# Fitting a helical minibinder to a Desulfobacterales nucleotidase

This site on a nucleotidase from Desulfobacterales mixes exposed aromatic and aliphatic side chains with acidic and basic ones. A binder has to cover the greasy parts without stranding the charges beside them.

Target sequence, possibly one domain of the enzyme: MIPLASVAFDIDGVVADTMRLFIHIARENYHMHFRYEDITHYDLTKCLGIEFKVMWDIIEKILTGDHDAPLRPIDGAPTVLQKLSQKSDCLLFVTARPDANALESWFAETLQLPESRYKIVATGDFEQKAAVLKEHHIRYFVEDRMETCRLLNEKGFVPIVFRQPWNRQSHTFIEVSTWDEINALINETEN

Starting binder, 64 residues long: MERKEELMEEYEEIREEAMDIMEELFEEYKENGDDDDEELDDFQSLMFNVMSFLDKIKQKIKNL

Predicted starting complex, target first:
Amino acid sequence: MIPLASVAFDIDGVVADTMRLFIHIARENYHMHFRYEDITHYDLTKCLGIEFKVMWDIIEKILTGDHDAPLRPIDGAPTVLQKLSQKSDCLLFVTARPDANALESWFAETLQLPESRYKIVATGDFEQKAAVLKEHHIRYFVEDRMETCRLLNEKGFVPIVFRQPWNRQSHTFIEVSTWDEINALINETEN
Amino acid sequence: MERKEELMEEYEEIREEAMDIMEELFEEYKENGDDDDEELDDFQSLMFNVMSFLDKIKQKIKNL
Repeated sequence: MIPLASVAFDIDGVVADTMRLFIHIARENYHMHFRYEDITHYDLTKCLGIEFKVMWDIIEKILTGDHDAPLRPIDGAPTVLQKLSQKSDCLLFVTARPDANALESWFAETLQLPESRYKIVATGDFEQKAAVLKEHHIRYFVEDRMETCRLLNEKGFVPIVFRQPWNRQSHTFIEVSTWDEINALINETEN
Repeated sequence: MERKEELMEEYEEIREEAMDIMEELFEEYKENGDDDDEELDDFQSLMFNVMSFLDKIKQKIKNL
């Protein structure tokens, strides 16, 4: 059993289905057709045959909200997070995005979590996640980016890899494939 | 107003130059250690912040 108070969550690729939005924008605005399973590396230029500037043009649209398609939640995230929010004073989300304002609106509209039940910390820096986790007495972090998992582990945190096509490298961390599995790790002894 | 259009045009030129520089820095990262987790983190973090900063400038121009 993992204490909920010691767990925090990444957003992109864990709560928010950001790569499906990337694929949608690539198709609609750039006429590039990718499958989700083709995203086998977090640096998309290594797996998609996409030019650096085009990749970052699309990422800019996602970060700034300059897109027509909505950002969708990862399957199961709304349901499980609503349940976990009832068992915690405040769920902690930590993102490398520089600004959390668009994510605050997205959480309210899409996850339907009461604002008093969560906190989003935007670090603007993948490395600064460790400092935030330490400040909030977090031990376990659910993350899709393997580079971040390895760096957090070096600093004494316990990564929980959220399985994605881009993190299939060999590792020894705890791994989950669904939000139901996250729920089970936290609530396994509830019976 | 023509000033707003001139500033937007200058903005697009600056954005393109920033992206050119970032692409060159990315190529240097790949030559020197593309499997170094800390350097990849630094580069991706920088890109996010460059994009965020550029967007703030763009919004100021749009609101003229």

The binder lays two helices against the site. All structures and binding effects here are computed, not measured. Each design is made from, and compared with, the best so far, called the reference. Substitutions are always in the binder, and the residues they contact are the target's.

## Phe26Lys

Phe26, in the first helix, rests against the target's Asp43 and Phe52. Lysine is predicted to be tolerated, and the reference stays. It keeps the Phe52 contact, forms a salt bridge with Asp43 and hydrogen-bonds to Thr45, so polar gains may offset the lost ring.

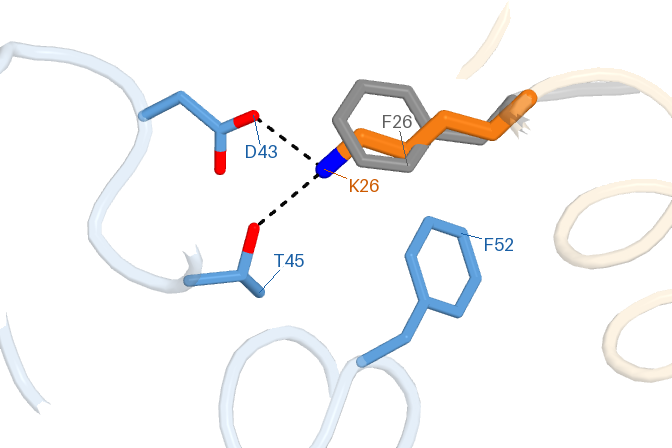
Phe26Lys, with the old side chain in gray, the new one in orange, and target Asp43, Thr45 and Phe52 in blue. The close-ups each come from a single predicted structure, whose polar contacts are dashed; some don't hold up in repeat predictions, and the text doesn't count them.

## Glu16Lys

In the same helix, Glu16 leans on the target's Lys53 and forms a salt bridge with it. Reversing the charge leaves predicted binding about the same. The lysine finds no lasting partner, suggesting that the bridge is dispensable, perhaps because binder Asp20 also pairs with Lys53.

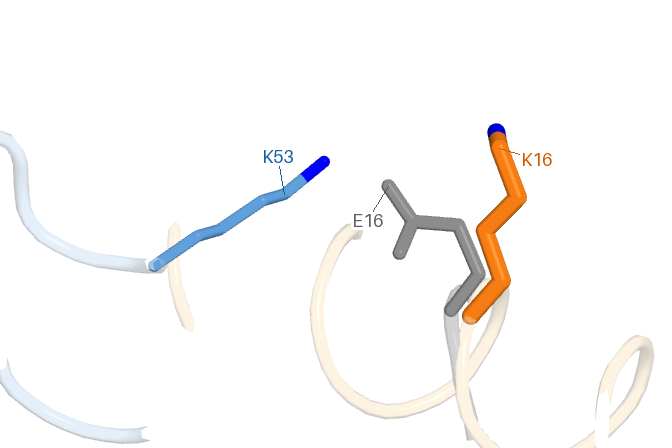
Glu16Lys beside target Lys53.

## Glu23Tyr

Glu23, also in the first helix, lies against target Phe52. With tyrosine, predicted binding is weaker. The ring still meets Phe52, while binder Gln44 loses its packing against target Tyr42. Extra bulk may shift the fit, though the contacts give no clear explanation.

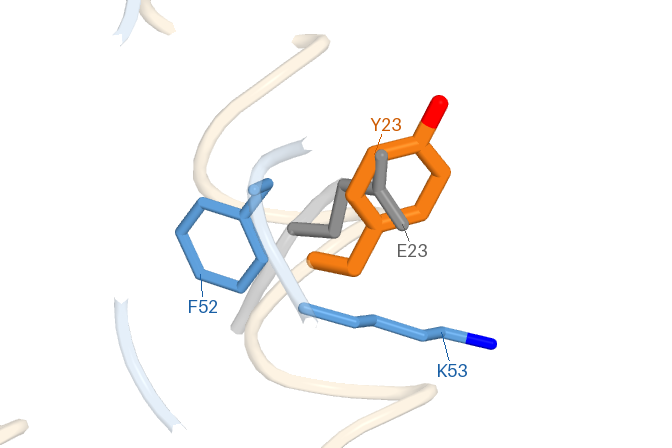
Glu23Tyr near target Phe52 and Lys53.

## Met51His

Met51, in the second helix, contacts the target's Trp56 and Glu60. This substitution is predicted to be damaging. Histidine touches Glu60 and Leu63 but leaves Trp56, and several neighboring contacts rearrange. A rigid, polar ring probably suits this largely greasy patch poorly.

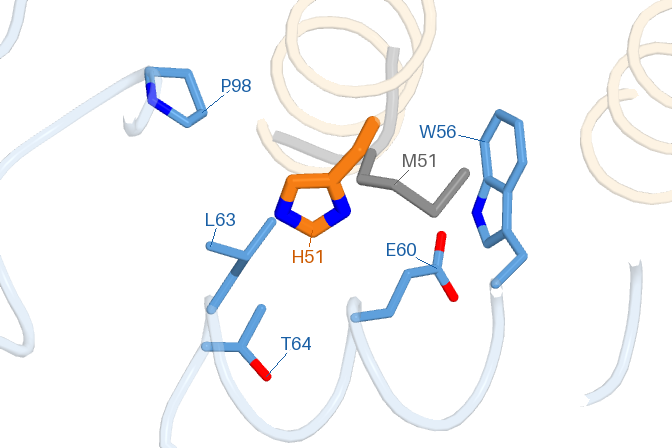
Met51His among target Trp56, Glu60 and Leu63.

## Arg15Lys + Asp41Phe

Arg15, in the first helix, forms salt bridges with target Asp57 and Glu60. Asp41, in the second, pairs with target Arg145 and touches Phe126 and Leu151. The double substitution is inferior by the score. Lys15 keeps only the Glu60 bridge, while Phe41 spreads over Phe126, Arg145, Glu147, Thr148 and Leu151 with no charge pairing. Either substitution, or both, could be responsible.

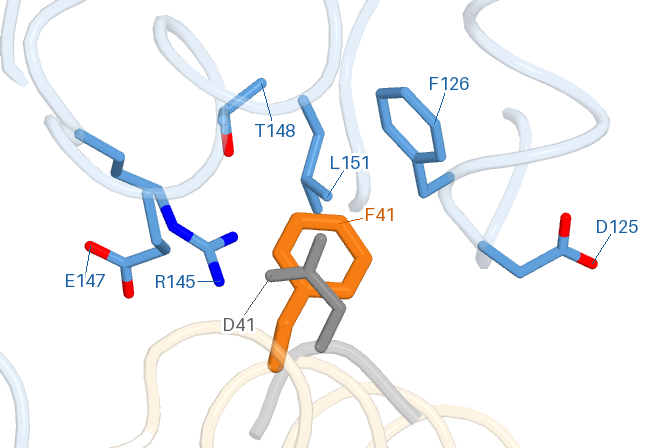
Asp41Phe with target Phe126, Arg145, Glu147, Thr148 and Leu151.

## Asp41Gly

Here Asp41 alone changes, giving up the side chain that pairs with target Arg145. The loss is predicted to be tolerated. Glycine only grazes Phe126 and Arg145, so aspartate seems to contribute little overall, perhaps because shedding its water costs what the bridge repays.

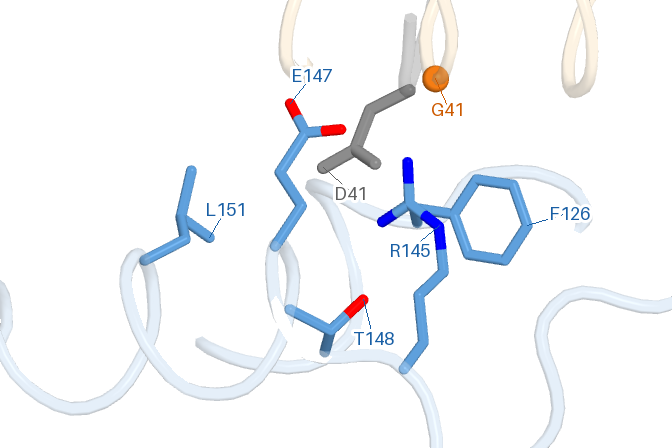
Asp41Gly near target Phe126 and Arg145.

## Tyr11Glu

Tyr11, in the first helix, only brushes target Glu60. Glutamate makes no real difference to predicted binding. It has no stable target contact, and although some packing shifts elsewhere, the position appears peripheral.

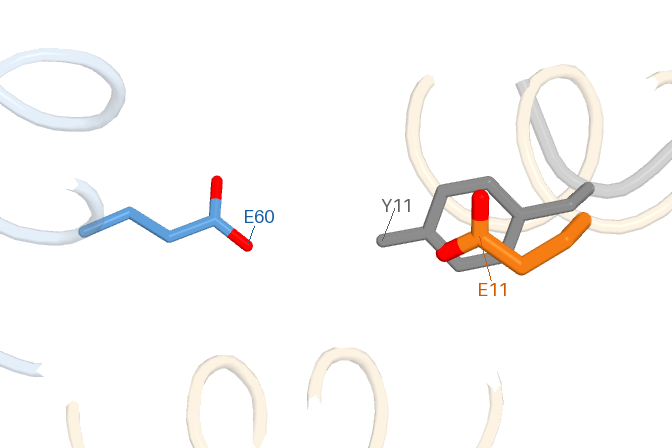
Tyr11Glu near target Glu60.

## Glu38Lys

Glu38, early in the second helix, sits close to another acid, the target's Glu127. The substitution is predicted to be advantageous, and this design becomes the reference. Lysine lies against Leu151 and makes no salt bridge. Relief of charge repulsion is the likely reason, possibly helped by the new packing.

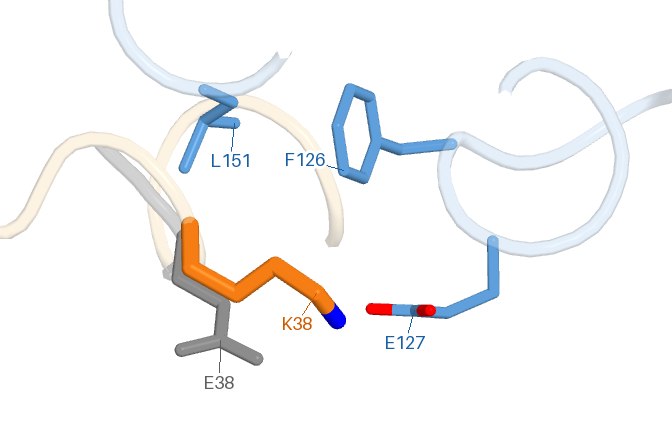
Glu38Lys with target Phe126, Glu127 and Leu151.

## Phe26Tyr

Tyrosine adds a hydroxyl to Phe26, the ring that contacts target Asp43 and Phe52. Predicted binding holds level, so phenylalanine stays. Tyr26 keeps both contacts and hydrogen-bonds to Asp43 and Thr45. As with lysine, these polar bonds may merely replace bonds to water.

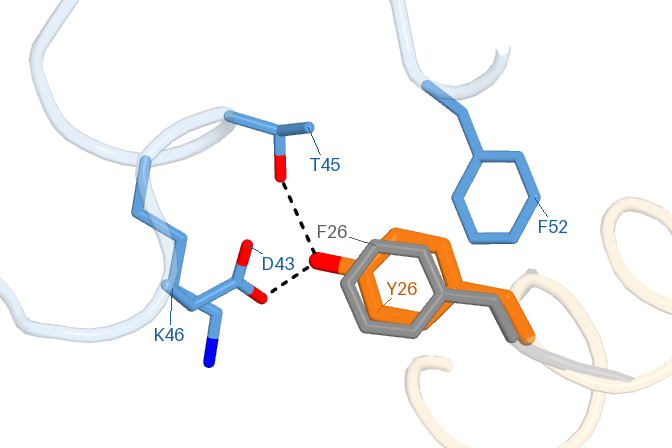
Phe26Tyr with target Asp43, Thr45 and Phe52.

## Asp41Glu

In the current reference, Asp41 pairs with target Arg145, hydrogen-bonds to Thr148 and touches Leu151. The longer acid is predicted to be tolerated and is not carried forward. It retains all of these contacts and reaches Phe126, apparently too small a change to matter.

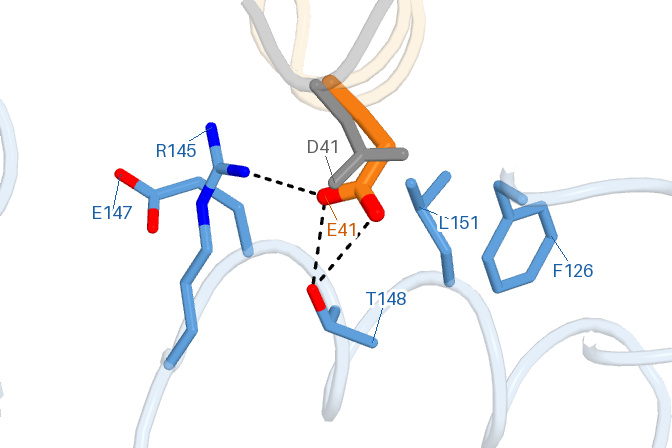
Asp41Glu with target Phe126, Arg145, Thr148 and Leu151.

## Glu23Ser

Serine shortens Glu23, which rests on target Phe52. By the score, the design is on a par with the reference. Serine still touches Phe52. Taken with the tyrosine result, this suggests that the position needs no charge but may be sensitive to bulk.

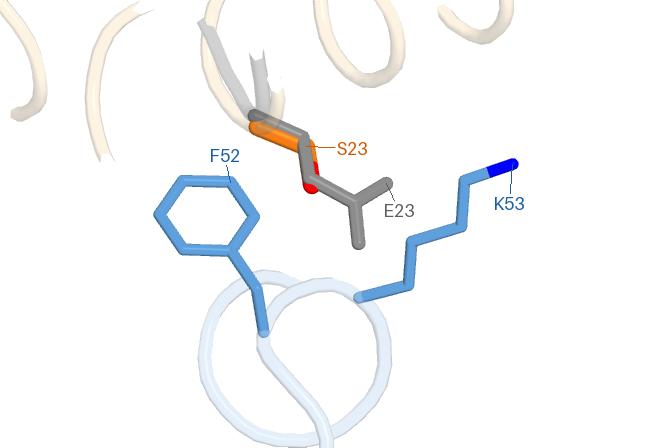
Glu23Ser near target Phe52 and Lys53.

## Asp37Glu + Asp41Met

Asp37, near the start of the second helix, pairs with target Arg150 and touches Glu147 and Leu151. Asp41 contacts Arg145, Thr148 and Leu151. Predicted binding is stronger with both substitutions, and the pair enters the reference.

Glu37 keeps only the Glu147 contact, and Met41 settles against Phe126, Arg145 and Glu147. Both positions lose their salt bridges, while binder Asp35 gains one with target Lys46 and binder Gln44 bonds to the backbone of target Tyr42. Flexible methionine may fit this mixed surface well, but neither substitution is tested alone, so neither can take the credit.

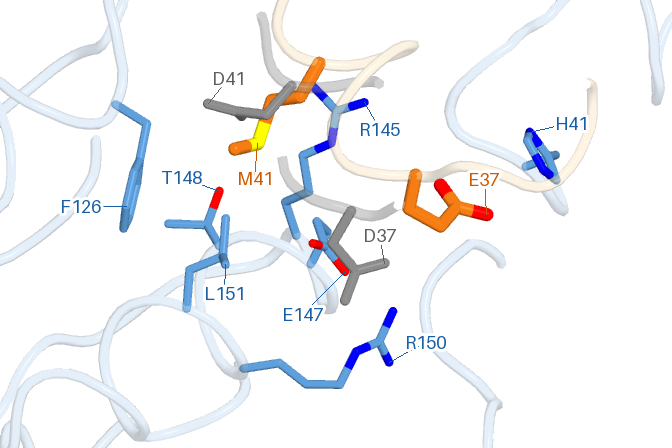
Asp37Glu + Asp41Met with target Phe126, Arg145, Glu147 and Arg150.

## Met51Ile

Met51 still lies against the target's Trp56 and Glu60. The isoleucine design is superior by the score and takes over as the reference. Ile51 keeps both contacts and adds Leu63, while the first helix gains packing on target Thr45, Lys53 and Trp56. Histidine also reaches Leu63, so the benefit probably comes from doing so with a nonpolar side chain that stays on Trp56.

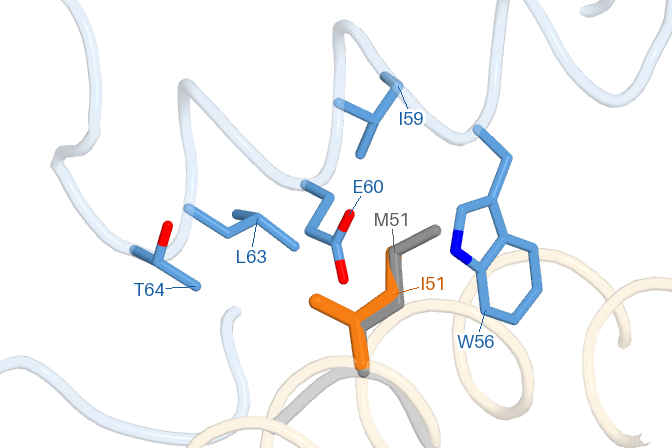
Met51Ile with target Trp56, Glu60 and Leu63.

## Met19Phe

Met19, midway along the first helix, spans target Lys53 and Trp56. Phenylalanine is predicted to be tolerated, and methionine stays. The ring contacts only Trp56. Binder Gln44 and Phe48 regain that tryptophan while binder Met22 loses it, so the packing seems to be redistributed without net gain.

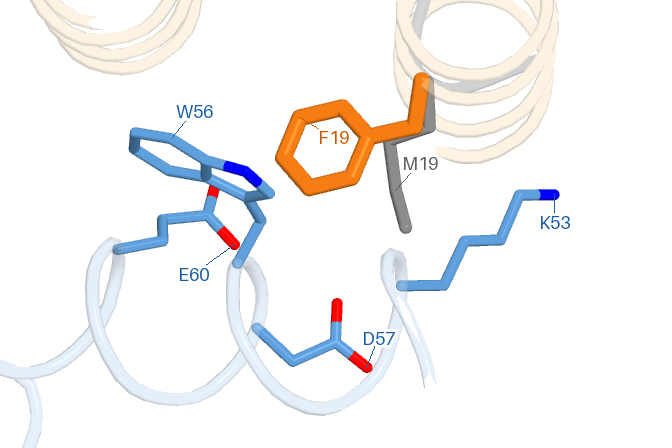
Met19Phe beside target Lys53 and Trp56.

## Phe48Lys

Phe48, in the second helix, nestles against target Ile59, Leu63 and Pro98. Lysine leaves predicted binding essentially unchanged and is not adopted. It loses Ile59 but keeps Leu63 and Pro98, presumably because its hydrocarbon stem can partly stand in for the ring.

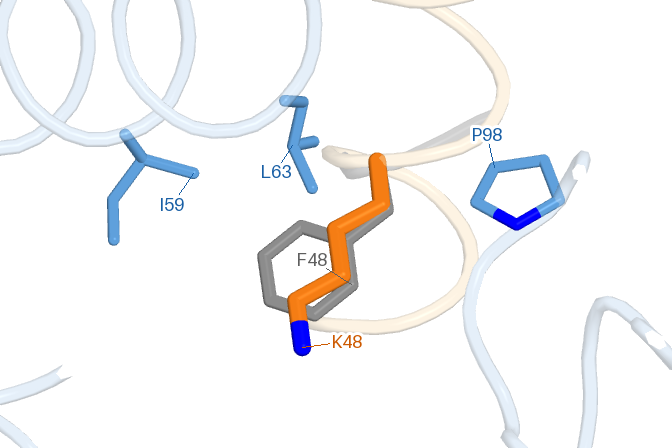
Phe48Lys with target Ile59, Leu63 and Pro98.

## Asp34Glu

Asp34, in the loop between the helices, starts out paired with target Lys46 but now sits near the like-charged Asp43. Glutamate is neutral by the score, so the reference stands. It makes no persistent target contact, suggesting that the repulsion it removes is mild.

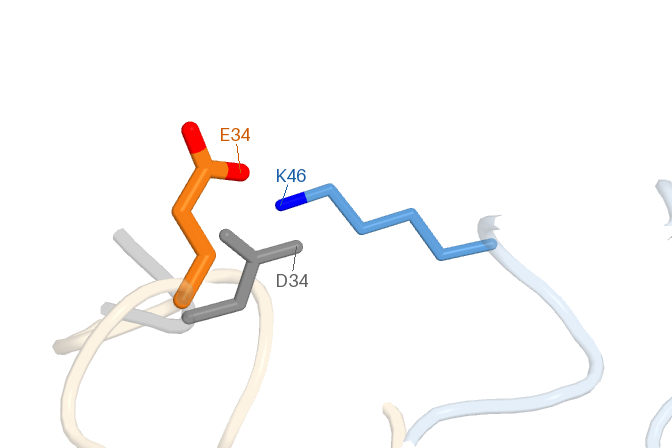
Asp34Glu near target Lys46.

## The resulting binder

The best design overall carries Asp37Glu + Glu38Lys + Asp41Met + Met51Ile. Its predicted binding is far stronger than that of the starting binder, and its interface is modelled with confidence.

Final sequence: MERKEELMEEYEEIREEAMDIMEELFEEYKENGDDDEKELMDFQSLMFNVISFLDKIKQKIKNL

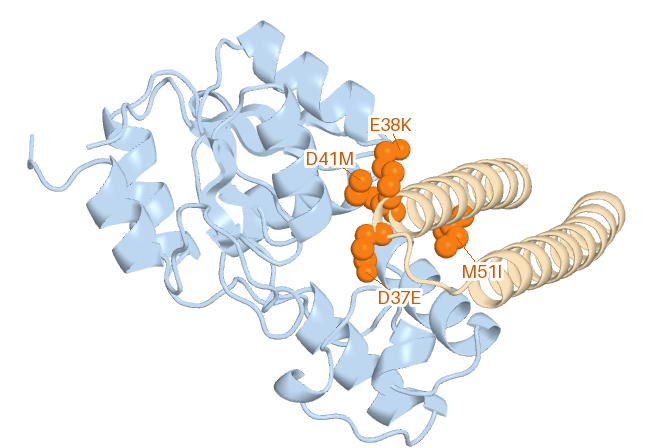
The final complex, with the target in pale blue, the binder in pale orange and the substituted side chains as orange spheres.

## What this target wants

The predictions favor nonpolar cover for the target's Phe52, Trp56, Ile59 and Leu63, supplied by binder Met19, Met22, Phe26, Phe43, Met47, Phe48, Val50 and Ile51. Position 51 does best with branched, aliphatic isoleucine. Aromatic rings appear optional at 26 and 48, where lysine also serves.

Near target Glu127 and Leu151, the predictions favor lysine over glutamate at binder position 38. Position 41 needs no acid, and methionine there is favored together with Glu37.

Around this packing, binder Arg15 pairs with target Asp57 and Glu60, and binder Asp20 with target Lys53. Binder Gln44 hydrogen-bonds to target Arg145 and the Tyr42 backbone, and binder Asn49 to the backbone of target Gly124. None of these is tested alone, so their individual worth is unknown.

The choices to avoid, according to the predictions, are glutamate at 38, histidine at 51, tyrosine at 23 and the combination Arg15Lys + Asp41Phe. Extra polar bonds at 26 bring no computed gain, and the clearest benefits come from removing a like-charge encounter and refining a nonpolar fit.